User: The target is a RinA family phage transcriptional activator from Bacillales.

Target sequence: MRLTTAIKPRPATFKHIEAELYGYHETKKEIRRLREEILSGGQRDDDDNTGAGSNSTRTPGRPTERIATRLMTDKRLRNLEEIVEAIDNIYDSVPDHYKEMINIKYWSNKNFKWSEVANECFVHPNTATKMRSEVITLIADKLGWR

Starting minibinder: SLERFLRLYLESYRDSARDYDELVAEARENDTPEVREKIERERERLEKLAPLIEEMAAKIEAEQ

Predicted starting complex, target first:
């Protein structure tokens, strides 16, 4: 029996990572939205305000308010990217049966019970439970979550 | 990590083989549609897992 460096996360963390798996596609949409927001704000910040014919109907915020908004947006974007990157990394590194399990359980929008996931993946239900725990543990470890 | 995944597939095969044998024995005394359905499910798991286990074992051996 070999000691492992990957430690099963706390129950609340386990549930949190499952929620992130369920929301994976929505998180990717949010990342895209935040990136677009930064690019739009950066373009406006880069414009010299020479005034001739180039106007926005948006009321510009104060300089300190714009800086604070950018810092919070950047932090939110980095957090979401870290989560998606961890999921992508683990998904790409696991065998095909694990990928099938993840797709069926978390990304199919069909509220499958774990026994049904086991049937679809052609594994014993005991094994499906272990595969579930292993995926969540690997993602937690990648993120450094306890 | 690849060895850990193979170990889980082997555990699944063993559990399904055990359950299959128990269900076949049960069917000898109580042959119902429900028991037959369970037997078929375990048989299908065994059929699907065997080639995957062999393929994974060969991949691990080739990489070592």
């Amino acid at each position: 029996m070999r000691l492992t460096t990957a430690i099963k996360p706390r129950p609340a963390t386990f549930k949190h990572i499952e929620a992130e798996l369920y929301g994976y596609h929505e998180t990717k949409k949010e990342i895209r939205r935040l990136r677009e927001e930064i690019l739009s704000g950066g373009q406006r910040d880069d414009d010299d305000n020479t005034g001739a014919g180039s106007n926005s109907t948006r009321t510009p915020g104060r300089p300190t308010e714009r800086i604070a908004t950018r810092l919070m947006t950047d932090k939110r974007l980095r957090n979401l990217e870290e989560i998606v990157e961890a999921i992508d990394n683990i998904y790409d590194s696991v065998p095909d049966h694990y990928k099938e399990m993840i797709n069926i359980k978390y990304w199919s929008n069909k509220n499958f019970k774990w026994s049904e996931v086991a049937n679809e993946c052609f594994v014993h239900p005991n094994t499906a439970t272990k595969m579930r725990s292993e995926v969540i543990t690997l993602i937690a470890d990648k993120l450094g979550w306890r | 990590s690849l060895e850990r995944f193979l170990r889980l597939y082997l555990e699944s095969y063993r559990d399904s083989a055990r359950d299959y044998d128990e269900l076949v024995a049960e069917a000898r005394e109580n042959d119902t549609p429900e028991v037959r359905e369970k037997i078929e499910r375990e048989r299908e798991r065994l059929e699907k897992l065997a080639p995957l286990i062999e393929e994974m074992a060969a991949k691990i051996e080739a990489e070592q």

Expert: All structures and effects on binding here are computed, not measured.

User: What does S12A+E42K+L49Q do to the binder?

Expert: Binder S12 hydrogen-bonds to the target's H124 backbone and touches its T127, while E42 grazes target H124, and L49 target F122 and V123. The variant ranks far lower, with no reliable pose. Losing the serine hydroxyl may matter, but the replacements cannot be separated.

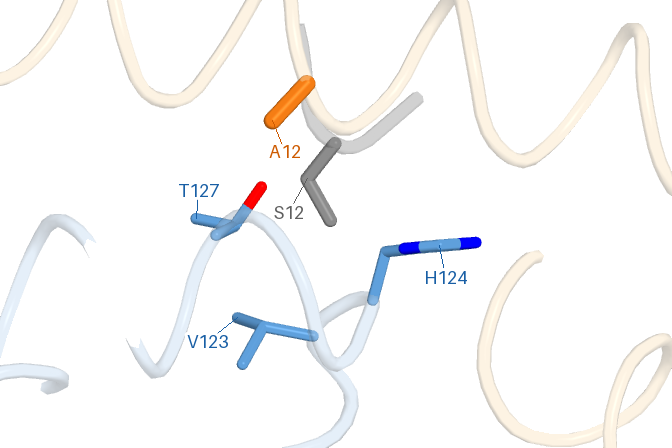
S12A laid onto the earlier pose, with the old side chain gray, the new one orange, and target V123, H124 and T127 blue. Here and below, any dashes link polar atoms that lie close in one sampled model; only those that persist from model to model count as bonds in the text.

User: And R45Y?

Expert: R45 hydrogen-bonds to target N119 and the V123 backbone, and lies against F122, V123 and H124. Predicted binding is greatly reduced. No convincing pose emerges, perhaps because tyrosine cannot match arginine's flexible reach and multiple donors.

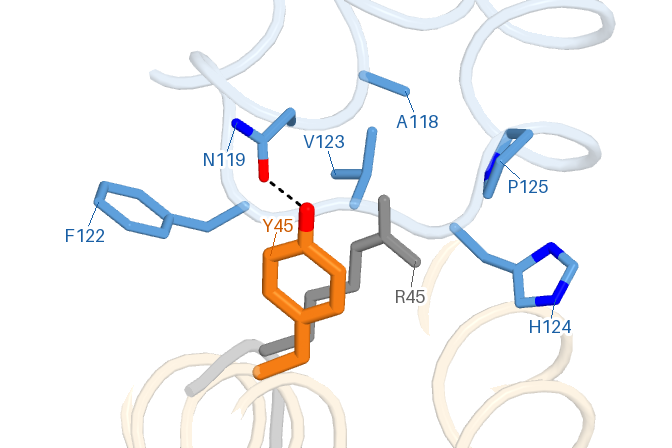
R45Y beside target N119, F122, V123 and H124.

User: What about L8T?

Expert: L8 rests against target K130. This variant comes out far ahead in the prediction and becomes the working design. T8 touches and hydrogen-bonds to target E134, while binder F5 gains contact with L138, Y9 with Y98, and S12 a hydrogen bond to T127. A small hydroxyl side chain probably suits this charged patch and lets the first helix settle.

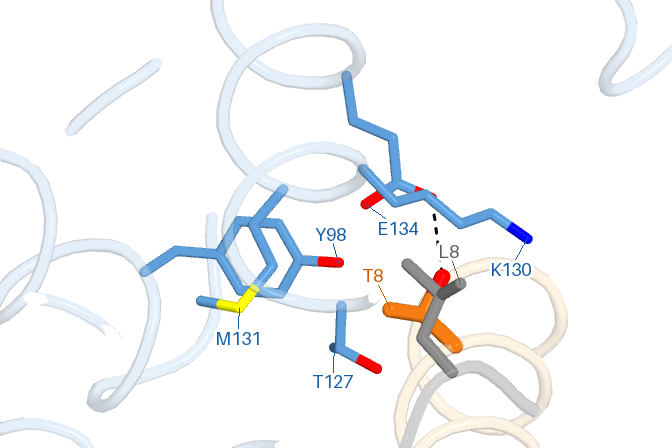
L8T near target K130, M131 and E134.

User: How does F5M+S12Y fare?

Expert: F5 sits against target V94, P95, Y98 and L138; S12 bonds to the H124 backbone and T127. The pair ranks far below the working design and has no dependable pose. Either the lost ring at 5 or crowding at 12 could be responsible.

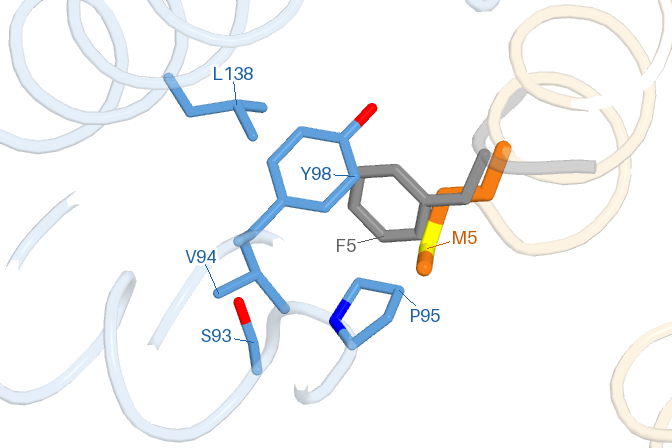
F5M laid onto the earlier pose, near target V94, P95, Y98 and L138.

User: And E44L?

Expert: E44, on the second helix, leans on target F122. Predicted binding is essentially unchanged, so the replacement is not kept. Leucine also meets F122, suggesting that this contact needs no charge, while binder F5 loses L138.

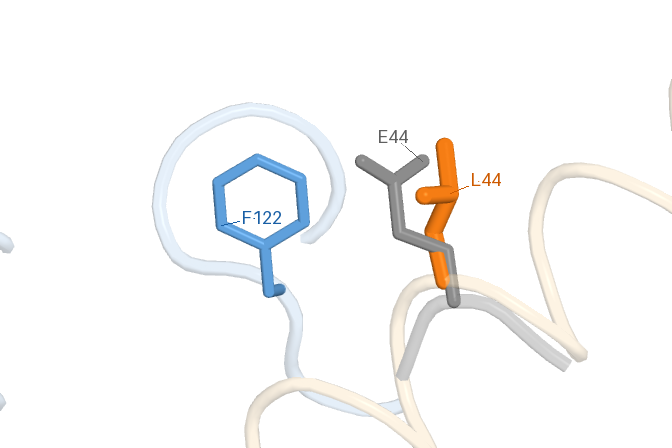
E44L beside target F122.

User: What happens with E11K+R18H+K48R?

Expert: E11 forms a salt bridge with target K130, R18 brushes H124, and K48 lies on F122. The variant falls far behind in the prediction, without a reliable pose. Repulsion between binder K11 and target K130 is one possible cause.

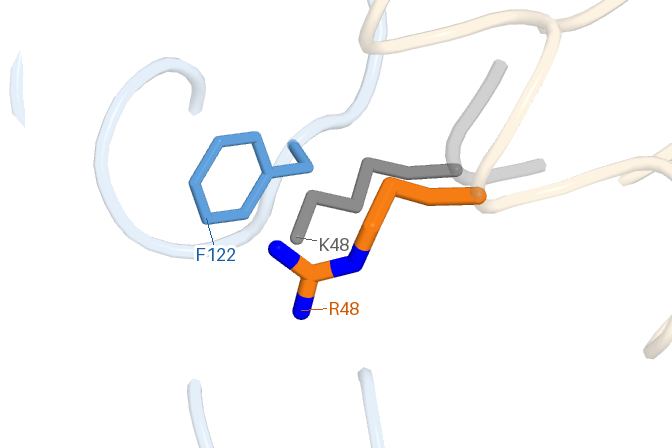
K48R beside target F122.

User: And D15F+R18L?

Expert: D15 contacts target H124, which R18 only skims. This pair ranks much lower. F15 touches H124 and N126, and L18 has no lasting contact. Hydrophobic side chains may suit this polar patch poorly, though the contacts alone don't explain the drop.

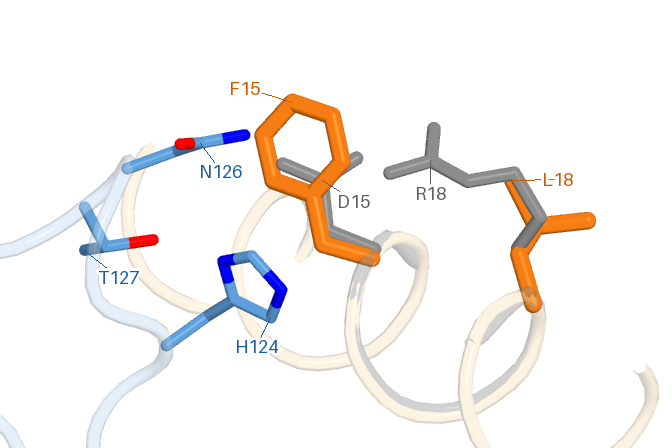
D15F+R18L near target H124, N126 and T127.

User: What about R7W+D19Q?

Expert: R7 has no consistent target contact, whereas D19 hydrogen-bonds to target H124. Predicted binding is sharply reduced, and the pose is uncertain. Disturbing that bond or adding tryptophan's bulk might account for it.

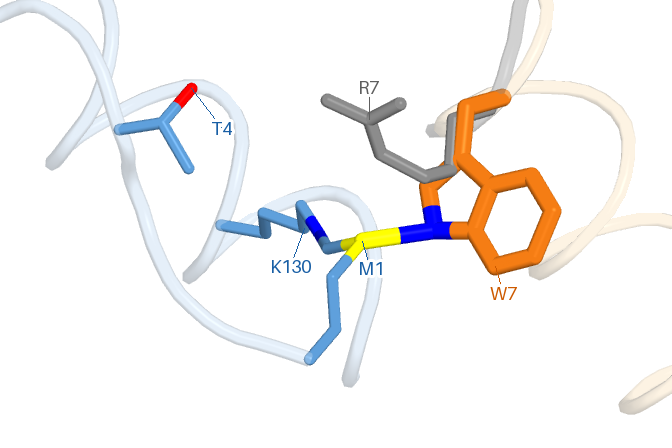
R7W near target M1, T4 and K130.

User: How does F5Y do?

Expert: F5 covers target V94, P95, Y98 and L138. The variant ranks about level, and the working design stays as it is. Tyrosine keeps all but L138, so the ring seems to do the work, with the hydroxyl tolerated.

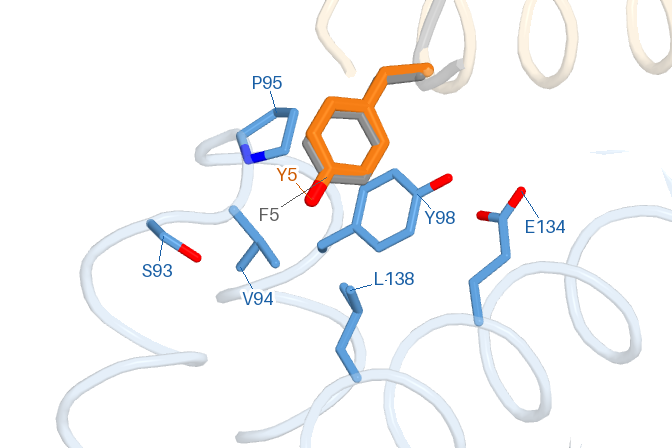
F5Y among target V94, P95, Y98 and L138.

User: And S12H?

Expert: S12 hydrogen-bonds to the target's H124 backbone and T127. Histidine comes out far behind in the prediction, with no trustworthy pose. The site probably needs a small hydroxyl, which also fits the variants containing alanine or tyrosine here.

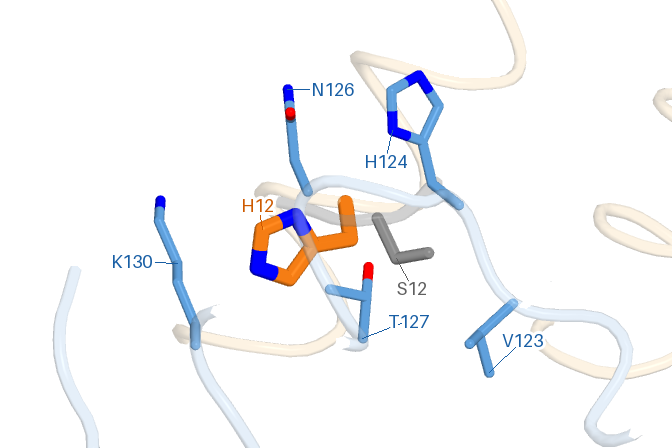
S12H near target H124, N126 and T127.

User: What does M56A do?

Expert: M56, late in the second helix, touches target P95. Predicted binding is strongly reduced. Alanine makes no steady contact, and binder F5 loses L138, suggesting that methionine's long nonpolar chain supports this end of the interface.

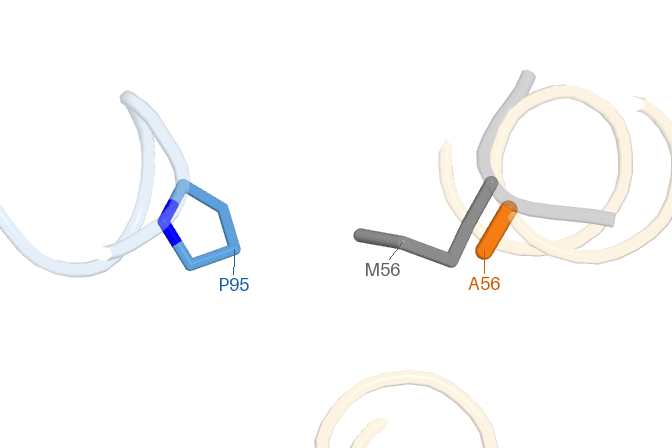
M56A beside target P95.

User: And D15E+R45K?

Expert: D15 touches target H124; R45 spans F122 to H124 and bonds to N119 and the V123 backbone. The variant ranks far lower and lacks a reliable pose. Both charges are preserved, so length or hydrogen-bond geometry likely matters at one or both positions.

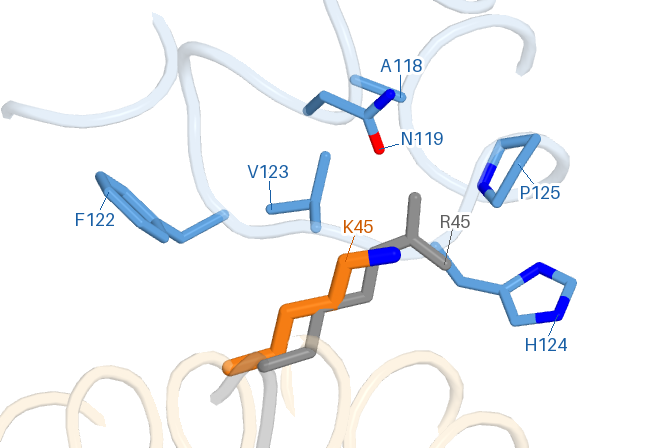
R45K near target N119, F122, V123 and H124.

User: What about R7Q+E11P?

Expert: R7 has no steady partner, and E11 pairs with target K130. The prediction puts this variant far behind, with no settled pose. Proline removes the acid and may also distort the first helix, though its effect is not isolated.

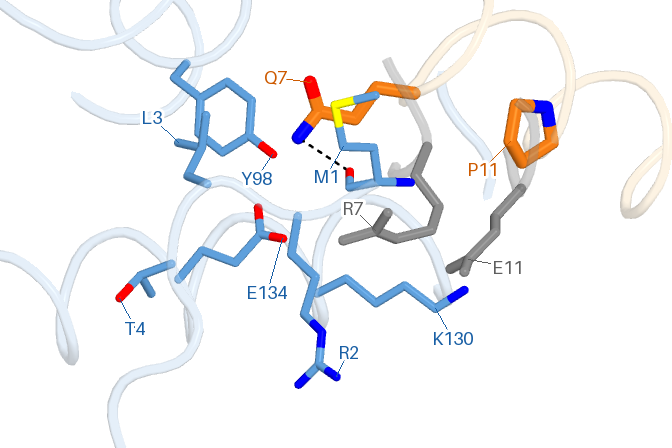
R7Q+E11P near target T4, K130 and E134.

User: How does R4M+F5Y+E44L fare?

Expert: R4 forms a salt bridge with target E134, F5 covers V94, P95, Y98 and L138, and E44 touches F122. Predicted binding is improved, and all three enter the working design. M4 rests against E134, Y5 keeps all but L138, and L44 just grazes F122. Since F5Y and E44L each changed little alone, the gain may come from R4M or the combination; the contacts don't explain it.

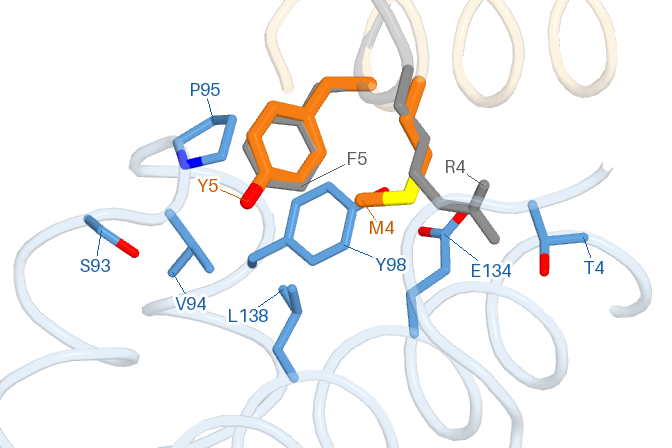
R4M+F5Y near target V94, P95, Y98 and E134.

User: And S16A+D19E+K48L?

Expert: S16 skims target H124, D19 hydrogen-bonds to it, and K48 lies against F122. This ranks far below the new working design, and no dependable pose appears. A longer acid might misplace the H124 bond, but any of the three could contribute.

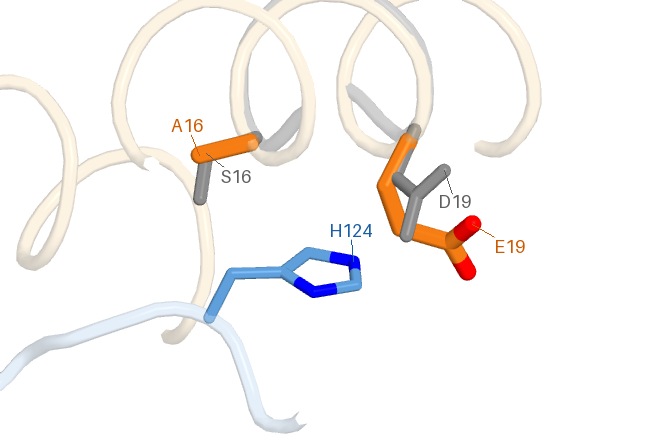
S16A+D19E laid onto the earlier pose, beside target H124.

User: What happens with Y5L?

Expert: Y5 sits on target V94, P95 and Y98. Leucine comes out far behind in the prediction. The pose shifts: L5 meets target H97, binder Y9 trades Y98 for V123, and the hydrogen bonds from T8 to E134 and S12 to T127 disappear. An aromatic ring here apparently holds the helix in place.

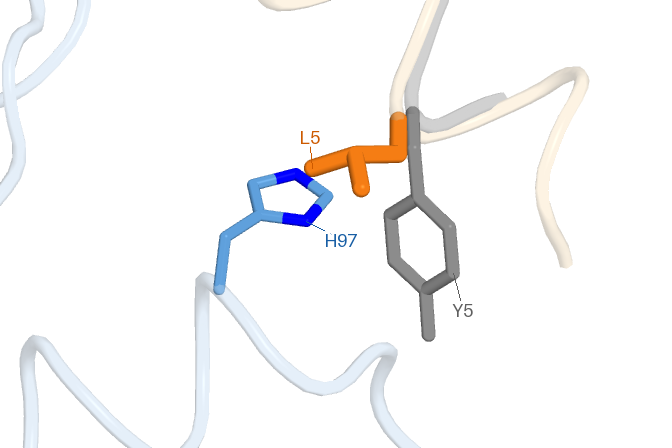
Y5L beside target H97, with the old binder laid onto the new pose.

User: And R45Y on this working design?

Expert: R45 bonds to target N119 and the V123 backbone, and stretches along F122 to P125. Predicted binding is again greatly reduced. Tyrosine keeps the backbone bond and F122 to H124, but loses N119 and P125. Binder Y9 and D15 gain hydrogen bonds to H97 and N126 respectively, while Y9 loses Y98 and L52 loses H97. The new bonds seemingly cannot make up for arginine's reach.

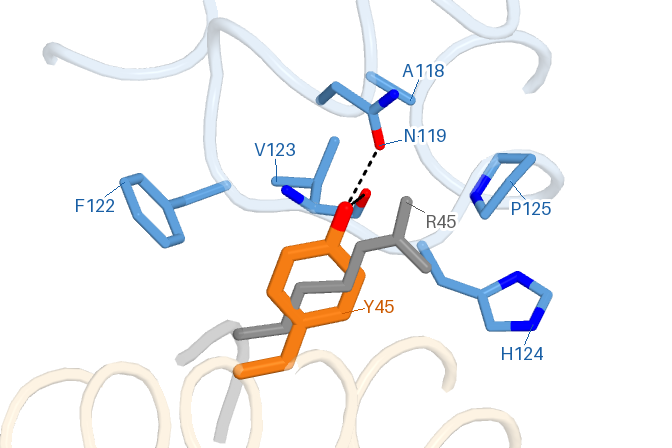
R45Y near target N119, F122, V123, H124 and P125.

User: What about L52V+E55K?

Expert: L52 touches target H97, and E55 has no stable target contact. The variant ranks higher and becomes the working design. V52 still meets H97, K55 has no steady partner, and binder Y9 gains a hydrogen bond to H97 while losing Y98. Valine may make room for that bond, or lysine may suit the target's acidic residues; neither is isolated.

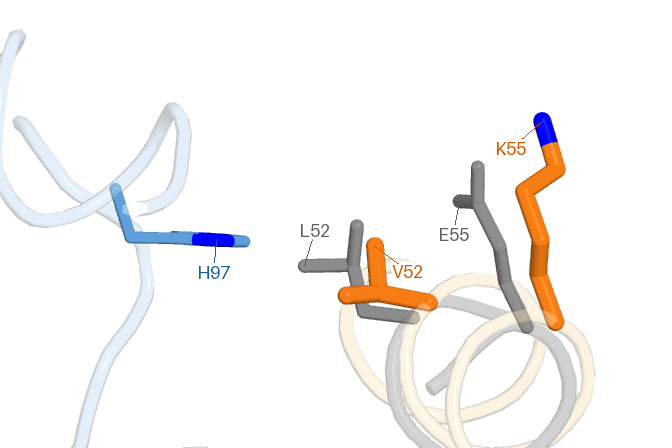
L52V+E55K near target H97.

User: Which design is best overall?

Expert: The one carrying R4M+F5Y+L8T+E44L+L52V+E55K: SLEMYLRTYLESYRDSARDYDELVAEARENDTPEVREKIERERLRLEKLAPVIEKMAAKIEAEQ

It ranks far above the start, and its interface is predicted with confidence.

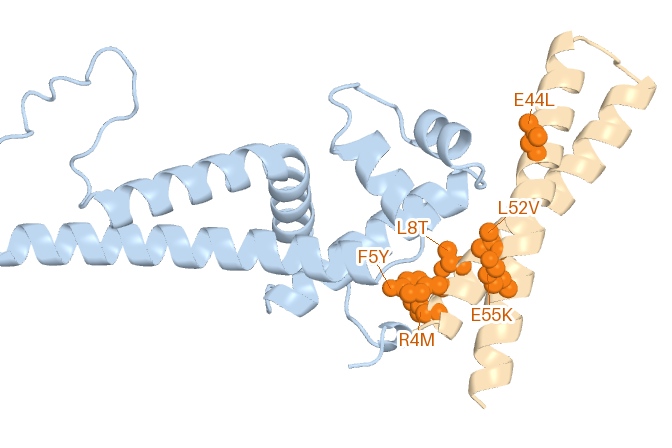
The final complex, with the target pale blue, the binder pale orange, and side chains that differ from the start as orange spheres.

User: What does this target want from a binder?

Expert: On the binder's first helix, the predictions favor an aromatic ring at 5 against target V94, P95 and Y98, and small hydroxyl side chains: threonine at 8 for E134, and serine at 12 for T127 and the H124 backbone. Binder Y9 bonds to H97, though it is never varied. Keeping E11 opposite target K130, and D15 and D19 beside H124, looks favorable, but that evidence comes only from combined replacements.

On the second helix, they favor arginine at 45 for target N119 and the F122 to H124 loop, a nonpolar residue at 52 for H97, and methionine over alanine at 56 for P95. Position 44 accepts glutamate or leucine beside F122, which binder K48 also touches.

The predictions argue against leucine at 5, bulk at 12 and tyrosine at 45 and, less certainly, against lysine or proline at 11.